# Designing a minibinder against a signal transduction histidine kinase

The target is a signal transduction histidine kinase from Basidiomycota, possibly a single domain of it.

Target sequence: MPDKATPAKPDKKAEEKKYEEALPSKPNIIDVEVFNQIRDMDGDDEDEGAEGGGHEFSKGIVWGFFEQAESTFEQMEEAIAAKDLPKLSGLGHFLKGSSAALGIIRVQASCEKMQHYGHLRDEEAGEPLKADEALKRIKELLEKCKADYEDAKKWMEELYEEDA

Starting binder sequence: SPRINRIVKEIEIKLLLAMYYNKKGDKEKVRKYLEEVKELLKEVEEYINENPEETEDMKYLRFMFEMFKAIVASLEAKL

A model of the two together, with the target as the first chain:
């Protein structure tokens, strides 16, 4: 009788990523198909670093994103106080790119809206916005974006089993 | 442009890695990624110079370019 007790996890140090178990699905938070593309790079550039886990490359990208996002949120707060809508549009575009690369869906969506509000546009309504209305919407959107960011950060921290 | 979009995404990834290794104190990896980013920024700068119009797409690209340069400068100051 063949024993079906296969290894519980693939050997990630020397093997291709083809055998890696699928990531837990978080369809409202993380697009795992997008994020898996980042995880697949772990197999191509194995560092035998201090972590010992074999995911140093993708972890580096993810933790780098945490630093960048939190810095960008601070810049957004400053731009709101300065009523600098063009800067808010640019900061939204900047964080949208990073969020999209990691599959962080809700942050990506909020940043896209902020990008358009900073140009006095509501793409869903198709009508221009007055500056005061745009700022009001951006303030509310930033609070939502920070909350969605914390949800994504918690998911990532649990995935890598680092710093809860 | 698809080419510029790919270059921007590559810069984003490499800067994230540079920020991570800066926090870890691995200055050699920081230098490696920053040198790669600076080469890519030259390509972005060429594209900007070839497209002097103030279209919406170009306004965003110029903002991204200045943002990337600021991050590079901040990390270089810490080496």
């Amino acid at each position: 009788m063949p024993d079906k007790a296969t290894p519980a996890k693939p050997d990630k140090k020397a093997e291709e990523k083809k055998y890696e178990e699928a990531l837990p699905s978080k369809p409202n938070i993380i697009d795992v198909e997008v994020f898996n593309q980042i995880r697949d790079m772990d197999g191509d550039d194995e560092d035998e670093g201090a972590e010992g886990g074999g995911h140093e490359f993708s972890k580096g990208i993810v933790w780098g994103f945490f630093e960048q996002a939190e810095s960008t949120f601070e810049q957004m707060e400053e731009a709101i106080a300065a009523k600098d809508l063009p800067k808010l549009s640019g900061l939204g575009h900047f964080l949208k790119g990073s969020s999209a690369a990691l599959g962080i869906i809700r942050v990506q969506a909020s940043c896209e809206k902020m990008q358009h509000y900073g140009h006095l546009r509501d793409e869903e309504a198709g009508e221009p916005l007055k500056a005061d209305e745009a700022l009001k919407r951006i303030k509310e959107l930033l609070e939502k974006c920070k909350a969605d960011y914390e949800d994504a950060k918690k998911w990532m921290e649990e995935l890598y089993e680092e710093d809860a | 442009s698809p080419r510029i979009n790919r270059i921007v995404k590559e810069i984003e990834i490499k800067l994230l890695l540079a920020m991570y290794y800066n926090k870890k104190g691995d200055k050699e990896k920081v230098r490696k990624y920053l040198e790669e980013v600076k080469e890519l920024l030259k390509e972005v700068e060429e594209y900007i110079n070839e497209n002097p119009e103030e279209t919406e797409d170009m306004k965003y690209l110029r903002f991204m370019f200045e943002m990337f340069k600021a991050i590079v400068a901040s990390l270089e100051a810490k080496l």

Every verdict on binding comes from a predicted score, and the structures too are computed rather than measured.

## Variant 1: L16F

Replacing leucine with phenylalanine in the binder's first helix, L16F, ranks worse than the starting design. L16 lies against target I61, G64, F65 and Q68. The variant cannot be placed reliably on the target, so no contacts explain the result. The starting sequence remains the working design.

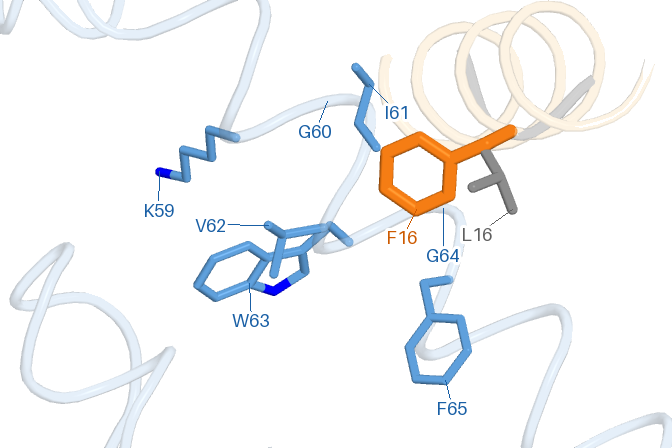
L16F overlaid on the starting pose near target I61, G64 and F65, with the old side chain gray, the new one orange and target residues blue. The close-ups each come from a single predicted structure, whose polar contacts are dashed; the text goes by what most predictions agree on, which may be fewer bonds.

## Variant 2: Y20F

Y20F, also in helix 1, is inferior by the score. The tyrosine rests on target E56, G60 and W63 and hydrogen-bonds to that glutamate. Phenylalanine keeps the ring but lacks the hydroxyl, so losing the bond is a plausible cause, although the variant has no dependable pose to confirm it.

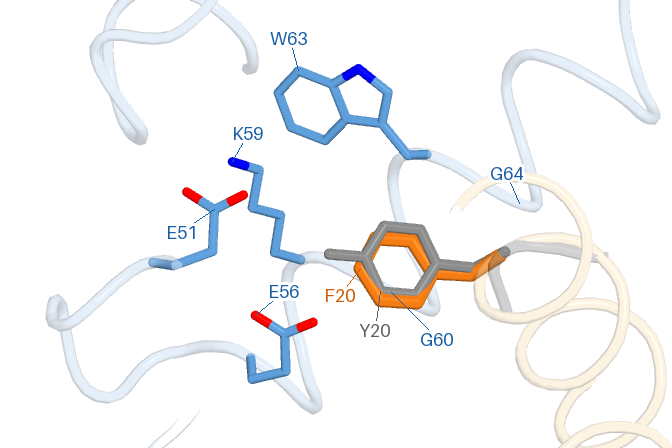
Y20F overlaid on the starting pose near target E56, G60 and W63.

## Variant 3: L16Y/F63I

The double mutation L16Y/F63I ranks worse and is dropped. It puts a hydroxyl-bearing ring where L16 meets target I61 and F65, and removes the helix 3 ring that covers target K87, G90 and L91. With two changes and an uncertain pose, neither can be singled out.

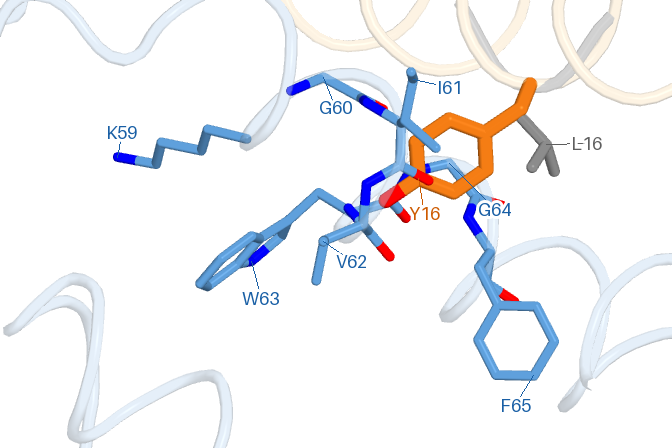
L16Y overlaid on the starting pose near target I61, G64 and F65.

## Variant 4: E56N

With E56N in helix 3, the binder ranks worse. Its glutamate only grazes target H119, and asparagine is shorter and uncharged. No trustworthy pose emerges, and so slight an original contact does little to explain the loss.

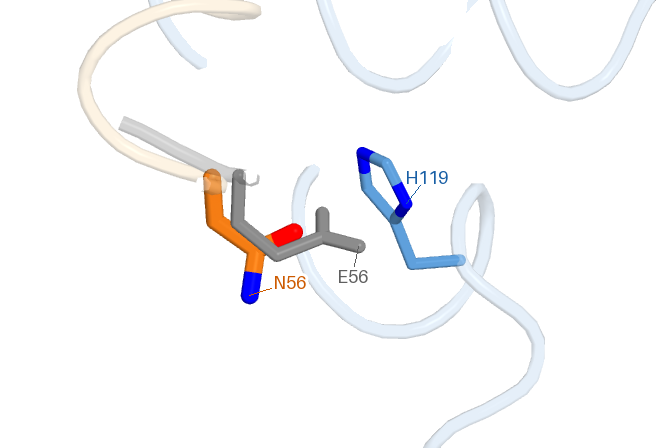
Binder E56N overlaid on the starting pose near target H119.

## Variant 5: Y60F

Removing a hydroxyl from helix 3 through Y60F gives an inferior score. Binder Y60 leans on target H93 and Q115, both polar, which may suit tyrosine better than a purely nonpolar ring. The variant's placement is too uncertain to check this.

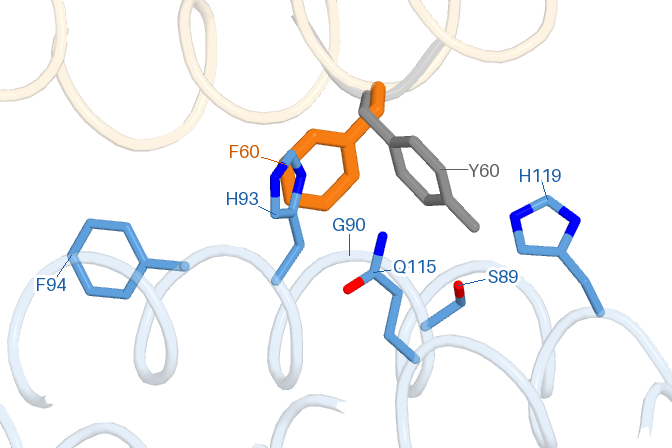
Y60F overlaid on the starting pose near target H93, F94 and Q115.

## Variant 6: Y60N

Y60N ranks worse than the working design. Asparagine is polar but offers much less surface to target H93 and Q115 than tyrosine does. The model finds no convincing pose, and polarity alone at this position appears insufficient in the starting sequence.

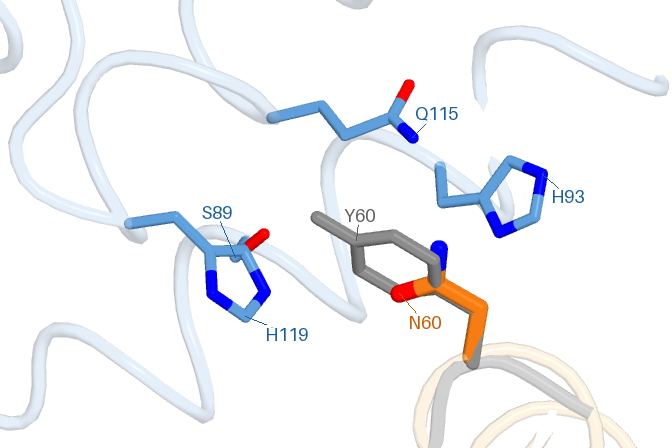
Y60N overlaid on the starting pose near target H93 and Q115.

## Variant 7: Y20R

By the score, Y20R is inferior. Arginine could in principle pair with target E56, but the variant does not dock with any confidence. Taken with Y20F, this suggests that the site favors tyrosine's combination of a ring against target G60 and W63 and a hydroxyl for hydrogen bonding.

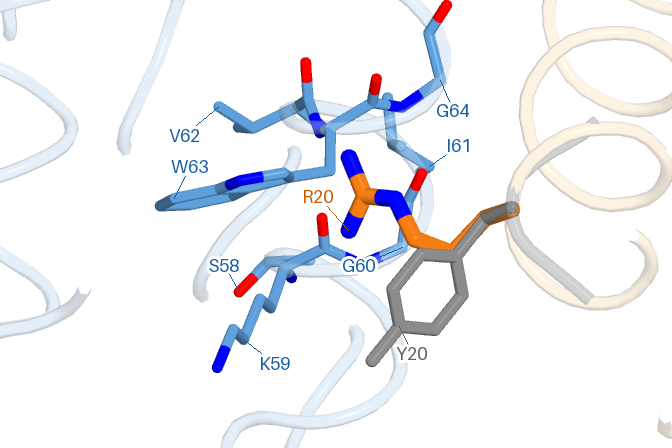
Y20R overlaid on the starting pose near target K59, G60 and W63.

## Variant 8: E56G

The binder mutation E56G ranks worse, leaving the starting sequence as the working design. Glycine removes the side chain that brushes target H119, and no reliable pose remains. Both glycine and asparagine lose the negative charge and favor helices less than glutamate does, and either effect might matter.

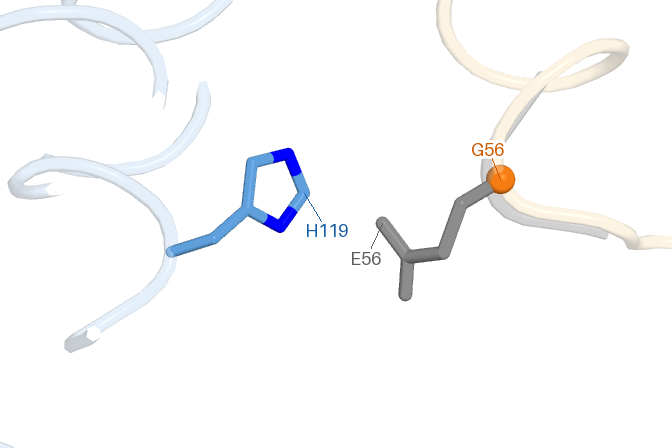
Binder E56G overlaid on the starting pose near target H119.

## Variant 9: M67Q

M67Q, in helix 3, ranks far better and becomes the working design. Methionine sits against target L91 and F94, whereas glutamine forms a hydrogen bond to target Q75. The two side chains have similar reach, but the amide can both donate and accept hydrogen bonds. Such a directional contact may help fix the helix in one position on the target.

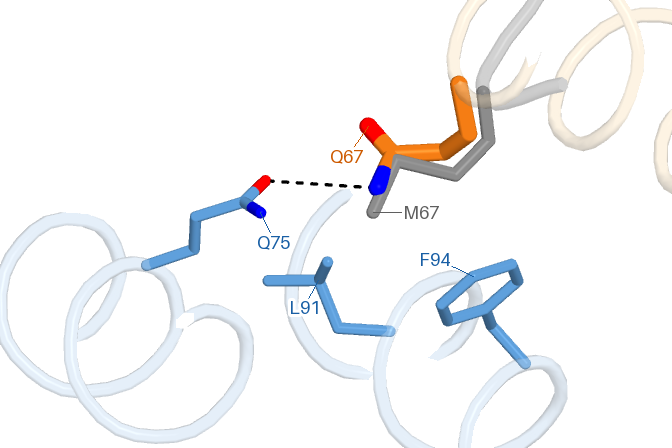
M67Q with target Q75, L91 and F94.

## Variant 10: L17T/F63A

Adding L17T/F63A makes the design far inferior by the score, and the pair is discarded. In helix 1, L17 contacts target F57, G60 and I61, while in helix 3, F63 contacts target K87, G90 and L91. Both replacements shed nonpolar surface, and the pose becomes uncertain. Lost packing is the likely cause, but each mutation's share is unknown.

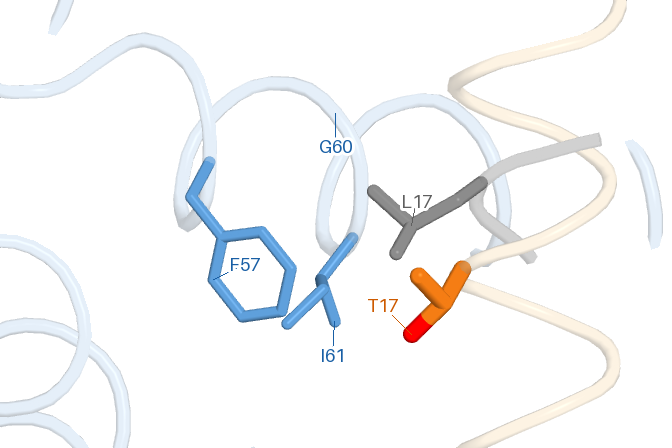
L17T with target F57, G60 and I61.

## Variant 11: L16F

L16F, now made alongside Q67, is far superior by the score and joins the working design. Phenylalanine contacts the same target residues as leucine: I61, G64, F65 and Q68. Its broad ring may cover the backbone exposed at the glycine more fully.

The same mutation ranks worse in variant 1, and the only difference is M67Q. Perhaps the ring helps only once helix 3 is well seated. A mutation rejected in one sequence can therefore be worth testing again in another.

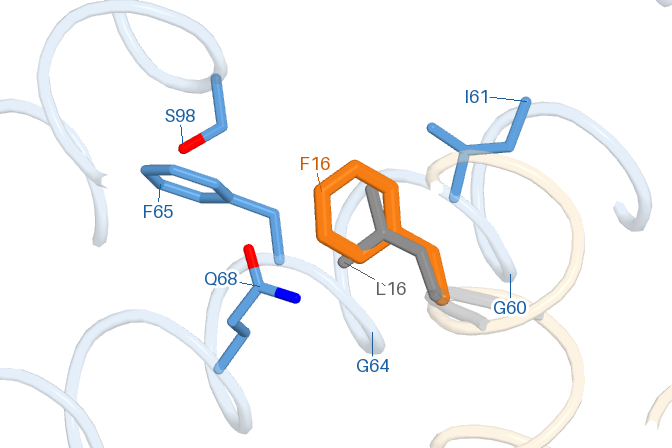
L16F with target I61, G64, F65, Q68 and S98.

## Variant 12: Y60D/M64D

Two aspartates in helix 3, Y60D/M64D, rank better, and both are carried forward. Beforehand, binder Y60 hydrogen-bonds to the backbone of target H93 and lies against H93 and F94, while binder M64 touches target F94. Afterward, D60 still touches target H93 and hydrogen-bonds to target Q115, and D64 hydrogen-bonds to target H93. Short hydrogen-bond acceptors seem to suit these polar side chains, though the gain belongs to the pair.

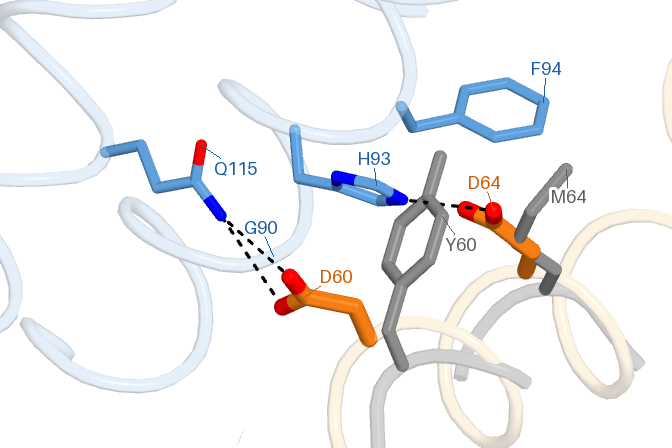
Y60D/M64D with target G90, H93, F94 and Q115.

## Variant 13: D60Q

D60Q ranks about level with the working design, so aspartate stays. The longer glutamine gives up the bond to target Q115 and instead hydrogen-bonds to target H93 and the backbone of target G90. Meanwhile, binder D64 loses its bond to H93 and settles against target F94. The gains and losses appear to cancel.

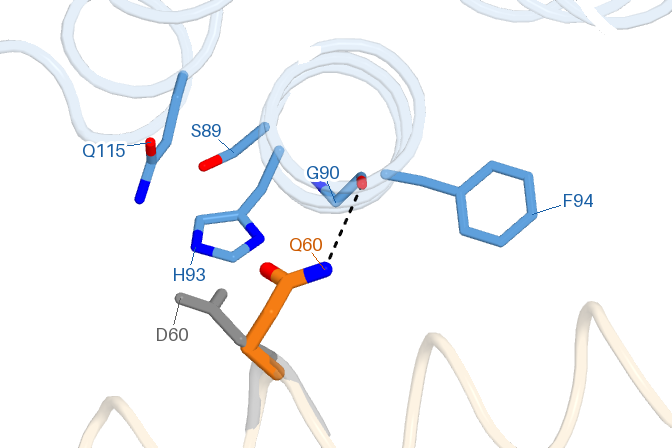
D60Q with target G90, H93, F94 and Q115.

## Variant 14: E56T

The score is essentially unchanged by E56T, which is not adopted. In the working design, binder E56 forms a salt bridge with R121 in a target loop, whereas threonine makes no lasting contact. The bridge seems to add little, and the charge is dispensable in this version of the binder.

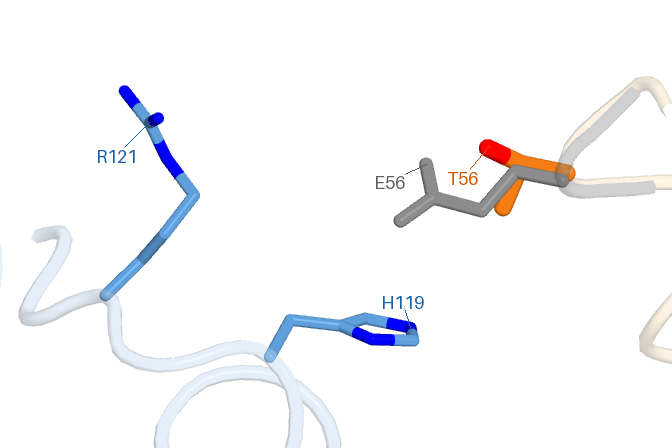
Binder E56T with target H119 and R121.

## Variant 15: I71V

Shortening a helix 3 side chain with I71V leaves the ranking about the same. Isoleucine only skims target Q68 and F94, and valine has no persistent contact, consistent with a position at the edge of the interface. The working design keeps I71.

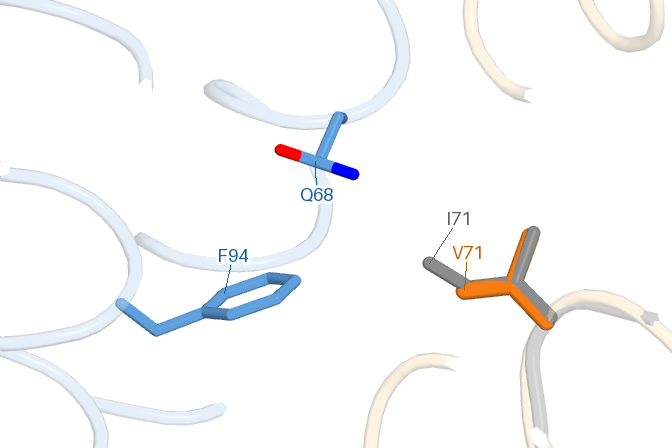
I71V with target Q68 and F94.

## Variant 16: D60S

D60S is comparable by the score and is not kept. Serine stays against target H93 but lacks the bond to target Q115. On helix 1, M19 also loses contact with target G64, and K24 loses its salt bridge to target E56. None of these lost interactions appears essential here.

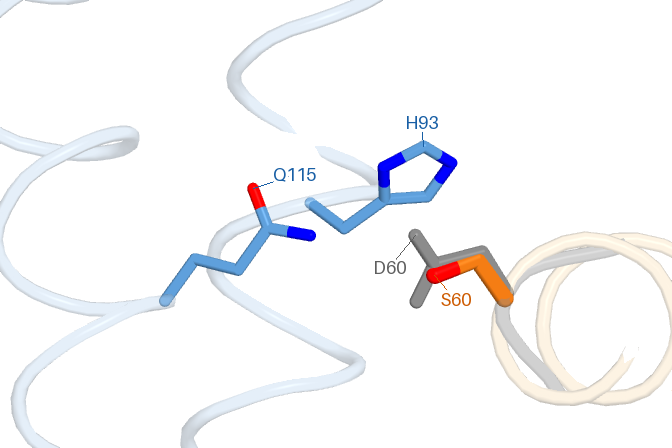
D60S with target H93 and Q115.

## Variant 17: M19L

M19L, in helix 1, roughly ties with the working design, which retains methionine. M19 lies along target G64, E67 and Q68, and leucine keeps the latter two contacts. A nonpolar side chain of similar size seems to serve equally well.

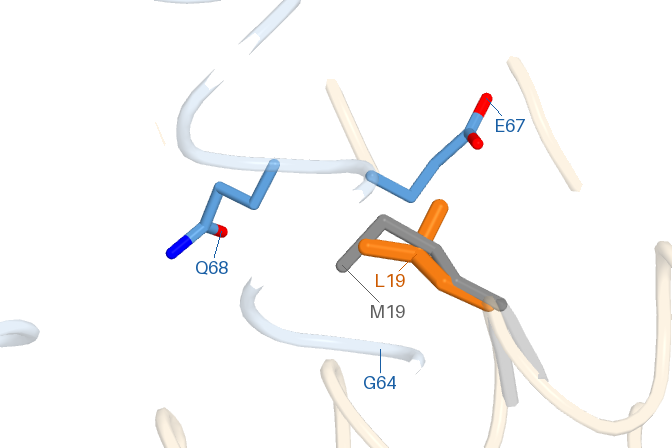
M19L with target G64, E67 and Q68.

## Variant 18: I13M/F16D

The helix 1 pair I13M/F16D ranks far worse and is rejected. I13 touches target I61, and F16 spans target I61, G64, F65, Q68 and S98, but the variant has no credible pose. Replacing a ring with a charge against this largely nonpolar patch is probably costly, although a contribution from I13M cannot be excluded.

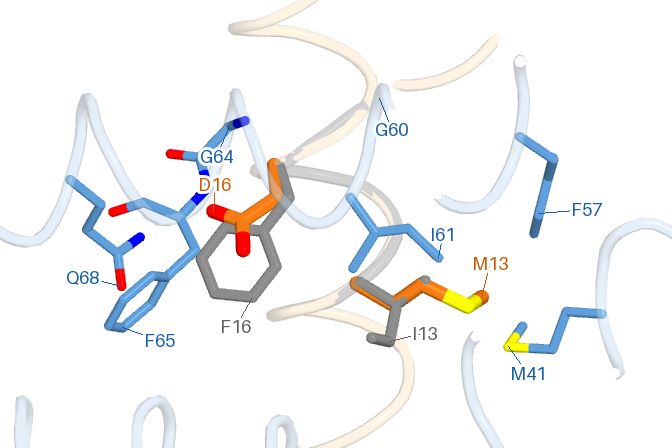
I13M/F16D overlaid on the working design's pose near target I61, G64, F65 and Q68.

## The final design

The best design is variant 12, which carries L16F/Y60D/M64D/M67Q. It ranks far better than the start, and its interface is predicted with confidence.

Final binder sequence: SPRINRIVKEIEIKLFLAMYYNKKGDKEKVRKYLEEVKELLKEVEEYINENPEETEDMKDLRFDFEQFKAIVASLEAKL

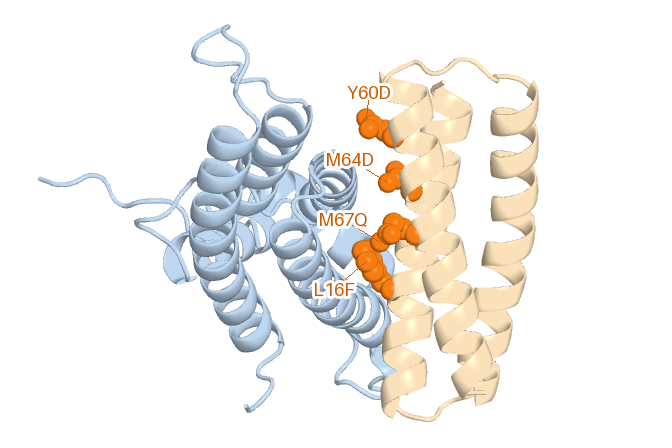
The final complex, with the target pale blue, the binder pale orange and the side chains of L16F/Y60D/M64D/M67Q as orange spheres.

## What this target wants from a binder

On helix 1, the predictions favor large nonpolar side chains over the target surface formed by F57, G60, I61, G64 and F65. Binder F16 covers much of it, supported by I13 and L17, although phenylalanine outranks leucine only with Q67 present. Nearby, Y20 supplies a ring for target W63 and a hydroxyl for target E56. Binder K23 and K24 form salt bridges to target E67 and E56, respectively, but neither lysine is tested by mutation.

On helix 3, the predictions favor hydrogen-bonding side chains around target F94, which binder F63 and F68 cover with their rings. Q67, paired with target Q75, has the clearest support. D60 and D64 help as a pair near target Q115 and H93, and in that setting binder position 60 also accepts glutamine or serine. The final design likewise tolerates M19L, E56T or I71V.

The predictions disfavor replacing Y20 with phenylalanine or arginine, and placing asparagine or glycine at binder position 56 or phenylalanine or asparagine at 60, at least in the starting sequence. The largest losses come from paired mutations that shrink L17 and F63 or put a charge at position 16 alongside I13M, so the safer choice is to keep binder positions 16, 17 and 63 large and nonpolar.